# Mutating a minibinder against 8-oxo-dGTP diphosphatase

The target is 8-oxo-dGTP diphosphatase from Bacillota.

Target sequence: MDRSEKTVLTNMCMIYDDDGNVLVQDRRDSDWGGITFPGGHVEKGESFTDAVIREVYEETGLTIEIPQICGLKQWPEDDGSRYIVLFYKTSHFAGELKSSEEGEVYWTKLSRLKELPLARGMELMLRVFLEDEVSEYYIYEEDGEWKHVLK

Starting binder: SRGWYKPPPDDPDYQEFLRLLAEARELALQHGGRDTPESKALDRKMDKVEDRLLAKARERGDIPDDFEPDRPR

Modelled complex:
């Protein structure tokens, strides 16, 4: 197909309540570590909704319902593939927190996230999660420089 | 005017705020819950420290006089 391209499909989910709490994950990865939201890869043939529900359960112990797409992040990888992070949010969750080998998970105040040791890129990703009029975090190379834009 | 303000890294009140934030993390990891009496007390302490930081920032002209921090309630 002339229009096909290699992609890596992933997700992130902001789980929140009415009192300004959000669930964060403190990733222990040496390459992309720091405070972020739970998420992971979409498996081949897997529904995007099923993938985010599965990843949240695996990483946090919580079962979420009605995850709503609120935007995405995408950039080209070195091998020419397009890396895509689908952003979801929901306030519908149940169960008991259980951290995973990916990192500890805990509730914190959204208003204080900016002061946590955020994973690289999280500051701009938060704008996509929080601003209804921002749908995309796009990274591309132009004239030897990497550009970071919100759309 | 509401927003996000990052204080000078060497301000002692900012260092206190970061210490309290680390305590809040430890509490959350211990009980797994949200908005416990202990976490609410800690939130109030952090709000007081933040108010001092903002007062200094307004005096320096780093933020507008009517700036208010984002605080969910």
């Amino acid at each position: 197909m002339d229009r096909s391209e290699k992609t890596v499909l992933t997700n992130m989910c902001m789980i929140y309540d009415d009192d300004g709490n959000v669930l964060v994950q403190d990733r222990r990865d040496s390459d992309w570590g720091g405070i972020t939201f739970p998420g992971g890869h979409v498996e081949k043939g897997e529904s995007f909704t099923d993938a985010v529900i599965r990843e949240v359960y695996e990483e946090t112990g919580l079962t979420i319902e009605i995850p709503q797409i609120c935007g995405l992040k995408q950039w080209p990888e070195d091998d020419g593939s397009r890396y895509i992070v689908l952003f979801y949010k929901t306030s519908h969750f149940a169960g008991e927190l259980k951290s995973s080998e990916e990192g500890e998970v805990y509730w914190t105040k959204l208003s204080r996230l900016k002061e946590l040791p955020l994973a690289r890129g999280m500051e701009l990703m938060l704008r996509v999660f929080l601003e209804d009029e921002v749908s995309e975090y796009y990274i591309y190379e132009e004239d030897g420089e990497w550009k970071h834009v919100l759309k | 005017s509401r927003g996000w303000y990052k204080p000078p890294p060497d301000d002692p009140d900012y260092q206190e705020f970061l210490r309290l934030l680390a305590e809040a993390r430890e509490l959350a990891l211990q009980h797994g819950g949200r908005d416990t009496p202990e976490s609410k007390a800690l939130d109030r302490k952090m709000d007081k420290v933040e108010d001092r930081l903002l007062a200094k920032a307004r005096e320096r002209g780093d933020i507008p006089d009517d700036f208010e921090p984002d605080r969910p309630r």

All structures and binding effects here are model predictions, so experiments might show something different.

## Step 1

Does Y14H + F17Y + D43L bind more tightly or more loosely than the parent (the best design so far, here the starting binder)?

Far more loosely, the model predicts, so the parent stays. In the parent's first helix, Tyr14 hydrogen-bonds to target Glu115, and Phe17 rests against target Arg112 and Glu115. Asp43, in the second helix, forms a salt bridge with that arginine, which leucine cannot do. The variant has no reliable pose, and no single mutation can be blamed.

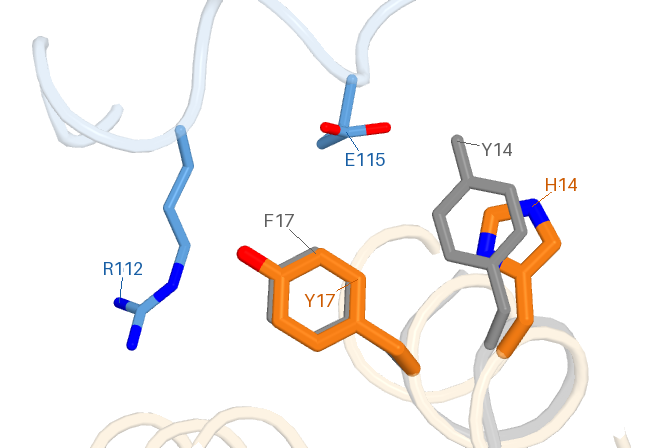
F17Y and Y14H overlaid on the parent's pose near target Arg112 and Glu115, with old side chains gray, new ones orange and target residues blue. Dashes in these pictures mark polar contacts in a single prediction; the discussion ignores those that don't recur across predictions.

## Step 2

Is M46D + R71T worse at binding than the parent?

Yes, it is predicted to be worse and is dropped. Met46, in the second helix, lies against target Arg112; aspartate keeps that contact and adds a salt bridge. Loop position 71 goes from grazing target Ser111 to grazing Leu110 and Leu130, while binder Arg73 pairs with target Asp132. These gains do not explain the decline.

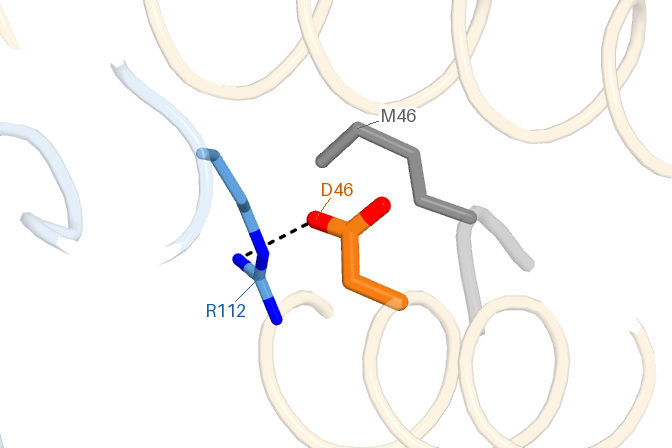
M46D beside target Arg112.

## Step 3

Would ordering L18F + A28L + D47G give a better binder?

No, a far worse one is predicted, with no dependable pose. In the parent's first helix, Leu18 brushes target Glu115 and Ala28 sits against target Tyr106, so larger residues may crowd them. Glycine removes the salt bridge from binder Asp47 to target Arg112 and could loosen the second helix.

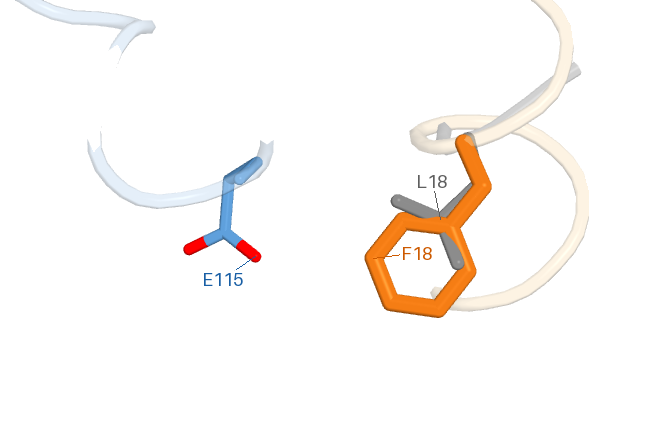
L18F overlaid on the parent's pose near target Glu115.

## Step 4

How does Y14R + A28L + L29D affect complex formation?

It is predicted to be strongly disfavoured, and the binder cannot be placed with confidence. All three mutations lie in the first helix. Arginine might complement target Glu115 but gives up Tyr14's ring, and Leu28 again adds bulk by target Tyr106. Leu29 contacts target Glu104 and Tyr106, so aspartate there risks charge repulsion.

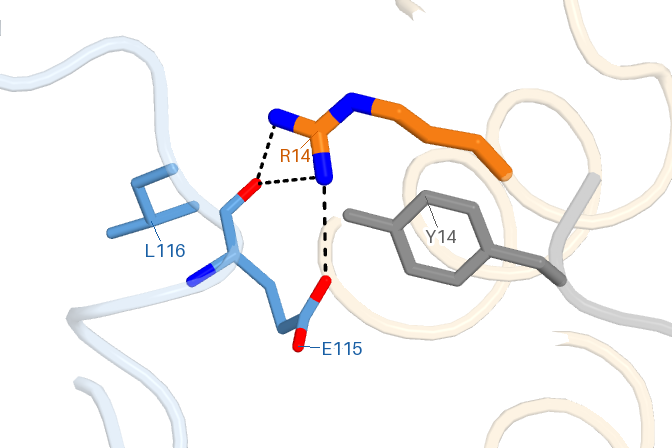
Y14R with target Glu115 and Leu116.

## Step 5

Does Y5R + R71M tighten or loosen binding?

It loosens it greatly in the prediction, leaving no trustworthy pose. Both positions are in loops: the parent's Tyr5 only skims target Lys114 and Glu115, and Arg71 skims target Ser111. Such light contacts do not explain so large an effect.

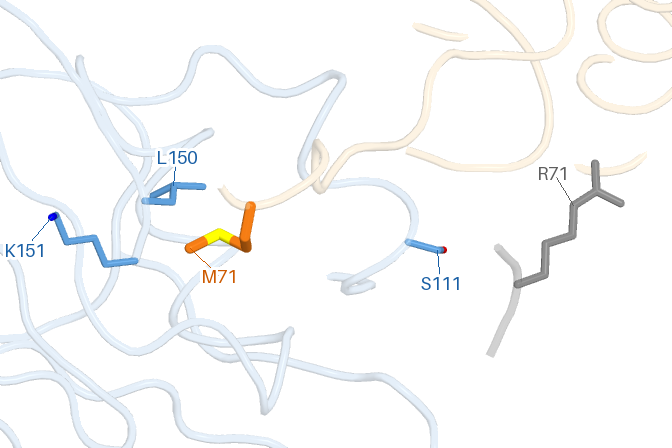
R71M overlaid on the parent's pose near target Ser111, Leu150 and Lys151.

## Step 6

Is L21Y + R25W + D70S a weaker binder than the parent?

Yes, it is predicted to be far weaker, with an uncertain pose. In the parent's first helix, Leu21 nestles against target Arg112, Glu115 and Leu116, and Arg25 forms salt bridges with target Asp26 and Glu104. Large rings may fit poorly here, and tryptophan has no charge to offer. Loop residue Asp70 has only a faint contact with target Ser111 to lose.

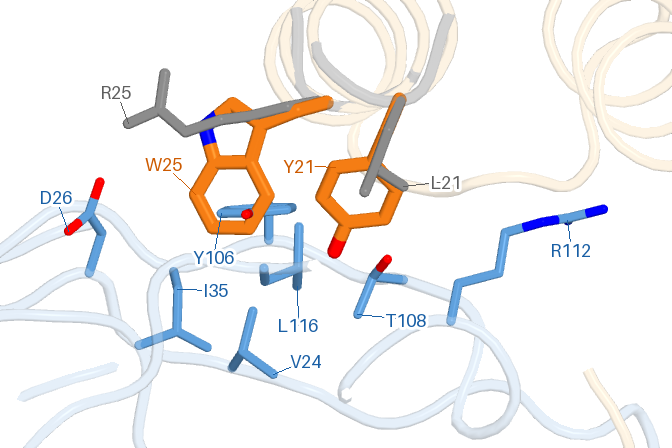
L21Y and R25W overlaid on the parent's pose near target Asp26, Tyr106, Arg112 and Leu116.

## Step 7

Would Y14V + R34F be a better binder to order?

No, it is expected to be far worse, and its pose is unresolved. Valine cannot supply Tyr14's hydrogen bond to target Glu115. In the loop between the helices, Arg34 pairs with target Asp17 and lies against Asn21, Phe93 and Trp107. Phenylalanine might suit those rings but forfeits the salt bridge.

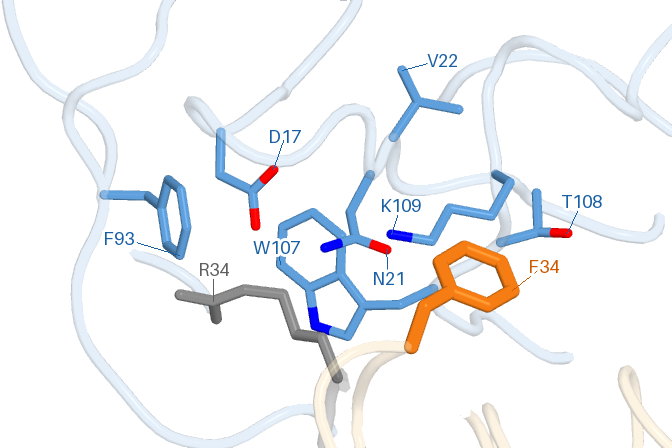
R34F overlaid on the parent's pose near target Asp17, Asn21, Phe93 and Trp107.

## Step 8

What does D70Y + R71E do to complex formation?

Complex formation is predicted to be favoured, and this variant becomes the parent. Both tail residues previously just grazed target Ser111. Tyr70 now covers target Leu110 and Leu130 and hydrogen-bonds to Glu131, while Glu71 only brushes those leucines. Binder Trp4 gains target Leu126 and Leu130, and binder Arg73 pairs with target Asp132, although binder Phe17 leaves target Glu115. Covering the nonpolar patch plausibly helps, but neither mutation is tested alone.

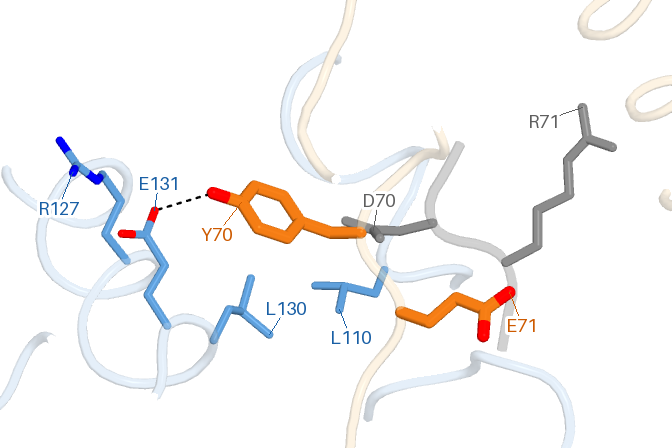
D70Y and R71E, with the old binder overlaid on the new pose, near target Leu110, Leu130 and Glu131.

## Step 9

Does W4F + D43N bind more tightly or more loosely than the new parent?

Neither; predicted binding is about the same, so the parent stays. In the opening loop, Phe4 keeps tryptophan's contacts with target Ser111, Lys114 and Leu126, but loses Leu130 and the hydrogen bonds to the target backbone. Asn43 trades a salt bridge with target Arg112 for a hydrogen bond. Binder Glu50 settles against that arginine, perhaps compensating.

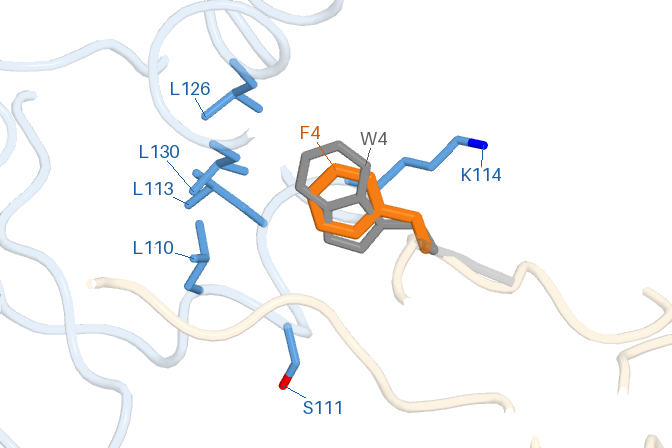
W4F among target Leu110, Ser111, Lys114, Leu126 and Leu130.

## Step 10

Is W4F + D35M + D43N worse at binding than the parent?

No, it is predicted to be better, and all three mutations carry forward. Phe4 and Asn43 behave as in step 9, so the difference points to D35M, at least alongside them. In the loop between the helices, Asp35 sits near the like-charged target Asp19, whereas Met35 lies against target Trp107.

Binder Gly33 gains a backbone hydrogen bond with that tryptophan and binder Asp47 pairs with target Lys109, though binder Arg34 loses target Asp17, Phe93 and Trp107. Step 9 also separates the two aspartates, so the new contacts are a likelier cause than relief of repulsion alone.

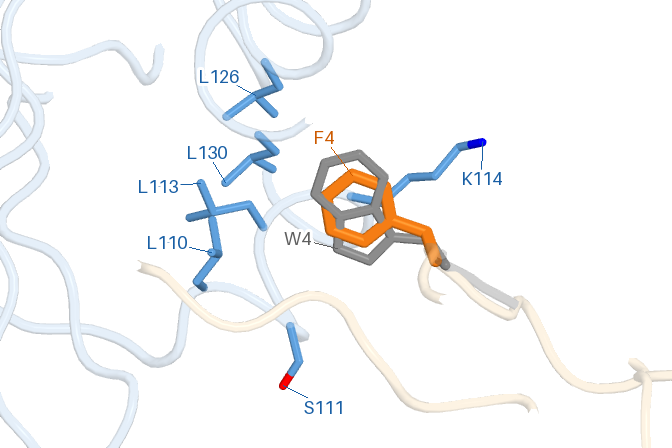
W4F beside target Ser111, Lys114, Leu126 and Leu130.

## Step 11

Would ordering A28N + A41E give a better binder?

No, an equivalent one is predicted, and the parent is kept. Asn28 exchanges alanine's contact with target Tyr106 for a hydrogen bond to the backbone of target Trp107, apparently an even trade. Position 41, in the second helix, has no lasting target contact either way.

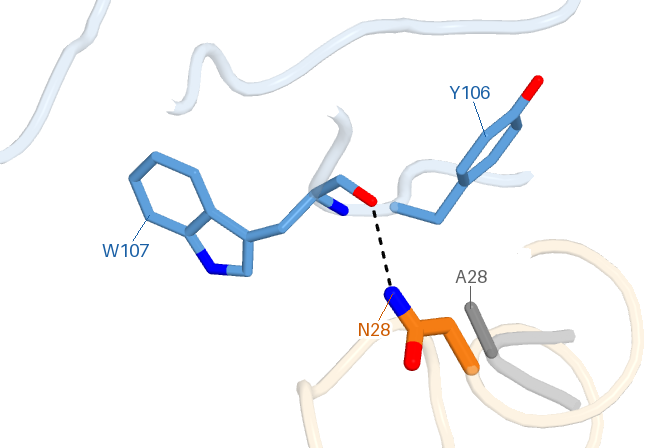
A28N beside target Tyr106 and Trp107.

## Step 12

How does A28N + Q30A + K40R affect complex formation?

It is predicted to be essentially unaffected, so nothing carries forward. Asn28 makes the same trade. Position 30, in the first helix, stays off the interface, and Arg40, in the second, only just reaches target Asp19. Binder Glu50 stops resting on target Arg112, while binder Asn43 gains a backbone hydrogen bond to it.

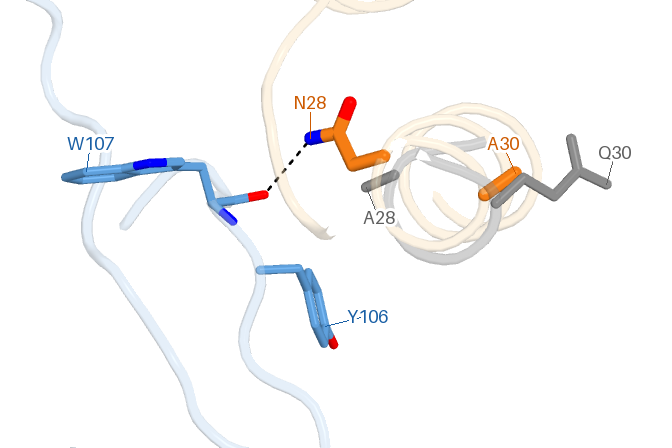
A28N and Q30A near target Tyr106 and Trp107.

## Step 13

Does A28N + K40R + P64D bind more tightly or more loosely?

Neither; modelled binding is about equal, and the parent stays. Asn28 again bonds to the backbone of target Trp107. Positions 40 and 64, the latter in a loop, make no persistent target contact before or after, which may explain their tolerance.

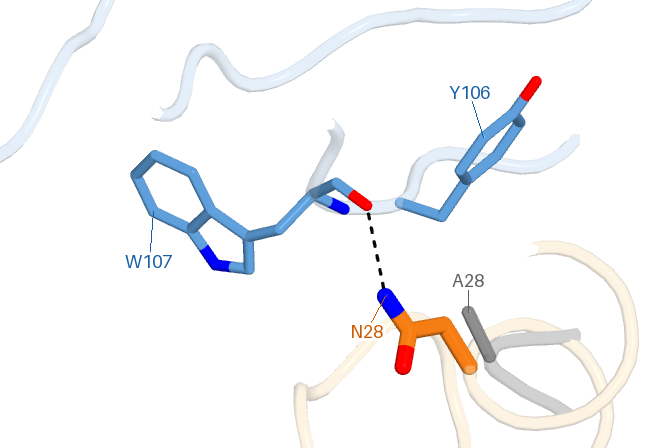
A28N next to target Tyr106 and Trp107.

## Step 14

Is F4L + L21F + P72R a weaker binder than the parent?

Yes, it is predicted to be far weaker. Tail residue Pro72 fits against target Met14, Tyr16, Gly20, Val22 and Leu110, a largely nonpolar site that arginine abandons. Leu4 keeps only target Lys114, losing Ser111 and Leu126. Phe21 retains leucine's partners, so the other two mutations are the likelier culprits.

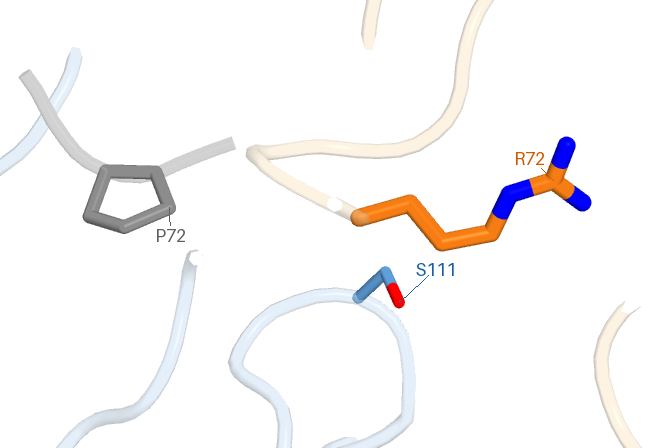
P72R, with the old binder overlaid on the new pose, near target Ser111.

## Step 15

Would G33N + P72F be a better binder to order?

No, a far worse one is expected. Loop residue Asn33 touches target Leu97 but loses glycine's backbone hydrogen bond with target Trp107. Phe72 keeps proline's partners and adds target Asn21 and Leu130. More contact does not guarantee a better fit: the loops may depend on glycine's flexibility or proline's rigidity.

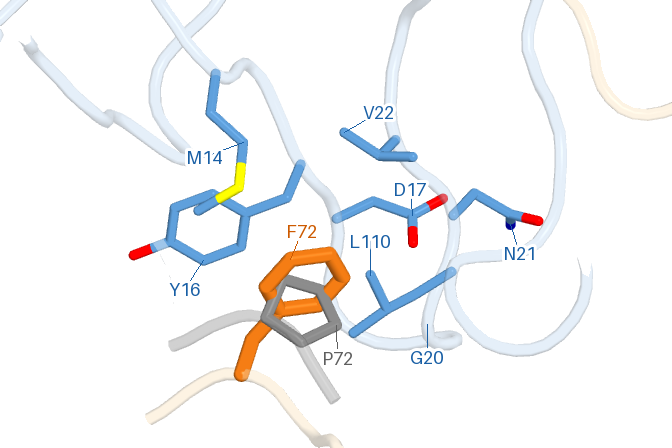
P72F among target Met14, Tyr16, Gly20, Val22 and Leu110.

## Step 16

What does Y70F + P72F do to complex formation?

It is predicted to be strongly disfavoured. Phe70 lacks the hydroxyl that bonds to target Glu131 and also leaves target Leu110. Phe72 gains target Leu130 but loses Gly20 and Val22. Binder Arg73 lets go of target Lys89 and Asp132, suggesting a displaced tail, and binder Asp47 loses target Lys109.

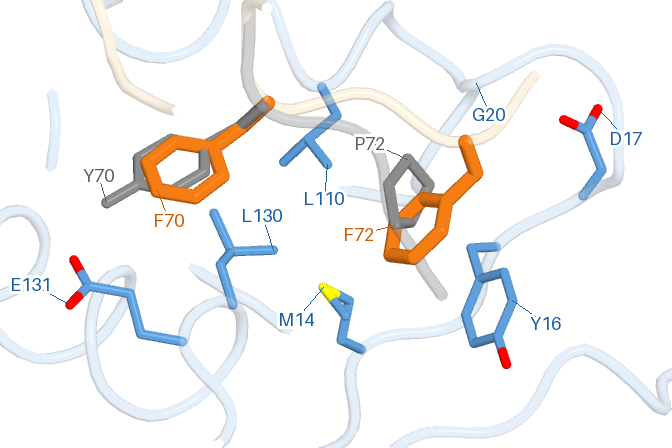
P72F and Y70F, with the old binder overlaid on the new pose, near target Met14, Tyr16, Leu110, Leu130 and Glu131.

## Step 17

Does Y14S + P69V tighten or loosen binding?

It is predicted to loosen it, so the parent stays. Serine keeps a hydroxyl but seems too short to reach target Glu115, losing both Tyr14's packing and its hydrogen bond. Val69, in a strand near the binder's end, presses on target Ser111 where proline only brushes it, which apparently does not compensate.

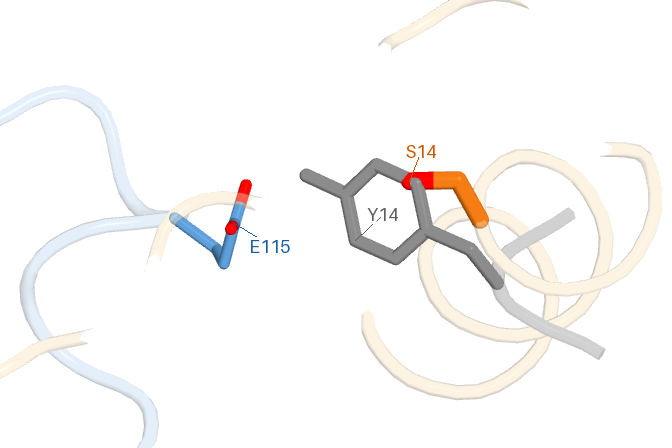
Y14S near target Glu115.

## Step 18

Is F4M + N43E + R73V worse at binding than the parent?

Yes, far worse by prediction, and it is dropped. Met4 keeps only target Lys114, as leucine does in step 14. Glu43 pairs with target Lys109 instead of bonding to Arg112, and binder Asp47 loses that lysine. Terminal Val73 merely grazes target Tyr16, giving up arginine's salt bridge to target Asp132 and backbone hydrogen bond with Lys89. Any of these could contribute.

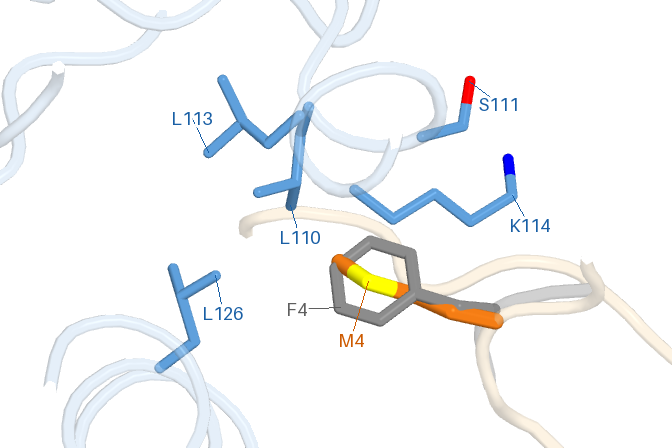
F4M near target Ser111, Lys114 and Leu126.

## The resulting design

The best design comes from step 10 and carries W4F + D35M + D43N + D70Y + R71E. It is predicted to bind far better than the starting binder, with a confidently modelled interface.

Final binder: SRGFYKPPPDDPDYQEFLRLLAEARELALQHGGRMTPESKALNRKMDKVEDRLLAKARERGDIPDDFEPYEPR

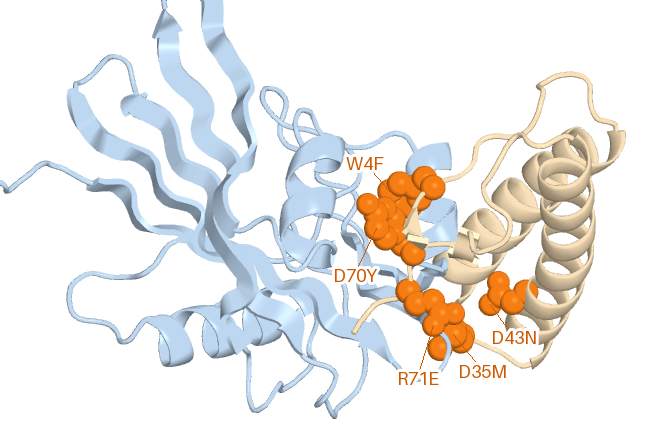
The whole final complex, with the target pale blue, the binder pale orange and side chains that differ from the start as orange spheres.

## What this target wants

The predictions favour nonpolar cover for target Leu110, Leu126, Leu130 and the site around Met14. The binder supplies this with an aromatic residue at 4, proline at 72 and tyrosine at 70, whose hydroxyl also reaches target Glu131. Binder Arg73 adds a salt bridge to target Asp132.

Around target Tyr106 and Trp107, they favour methionine over aspartate at binder position 35, with glycine at 33, leucine at 29 and alanine or asparagine at 28. Binder Arg25 complements target Asp26. Target Arg112 and Glu115 are held by binder Tyr14, Phe17, Leu18, Leu21 and Met46, with polar or acidic partners for the arginine at 43, 47 and 50.

The modelled results argue against replacing binder Tyr14 or Pro72, removing the ring at 4, or putting leucine at 28, though each was tried only alongside other mutations. The changes tried at peripheral binder positions 30, 40, 41 and 64 make little predicted difference, and an extra salt bridge or contact does not by itself promise a better design.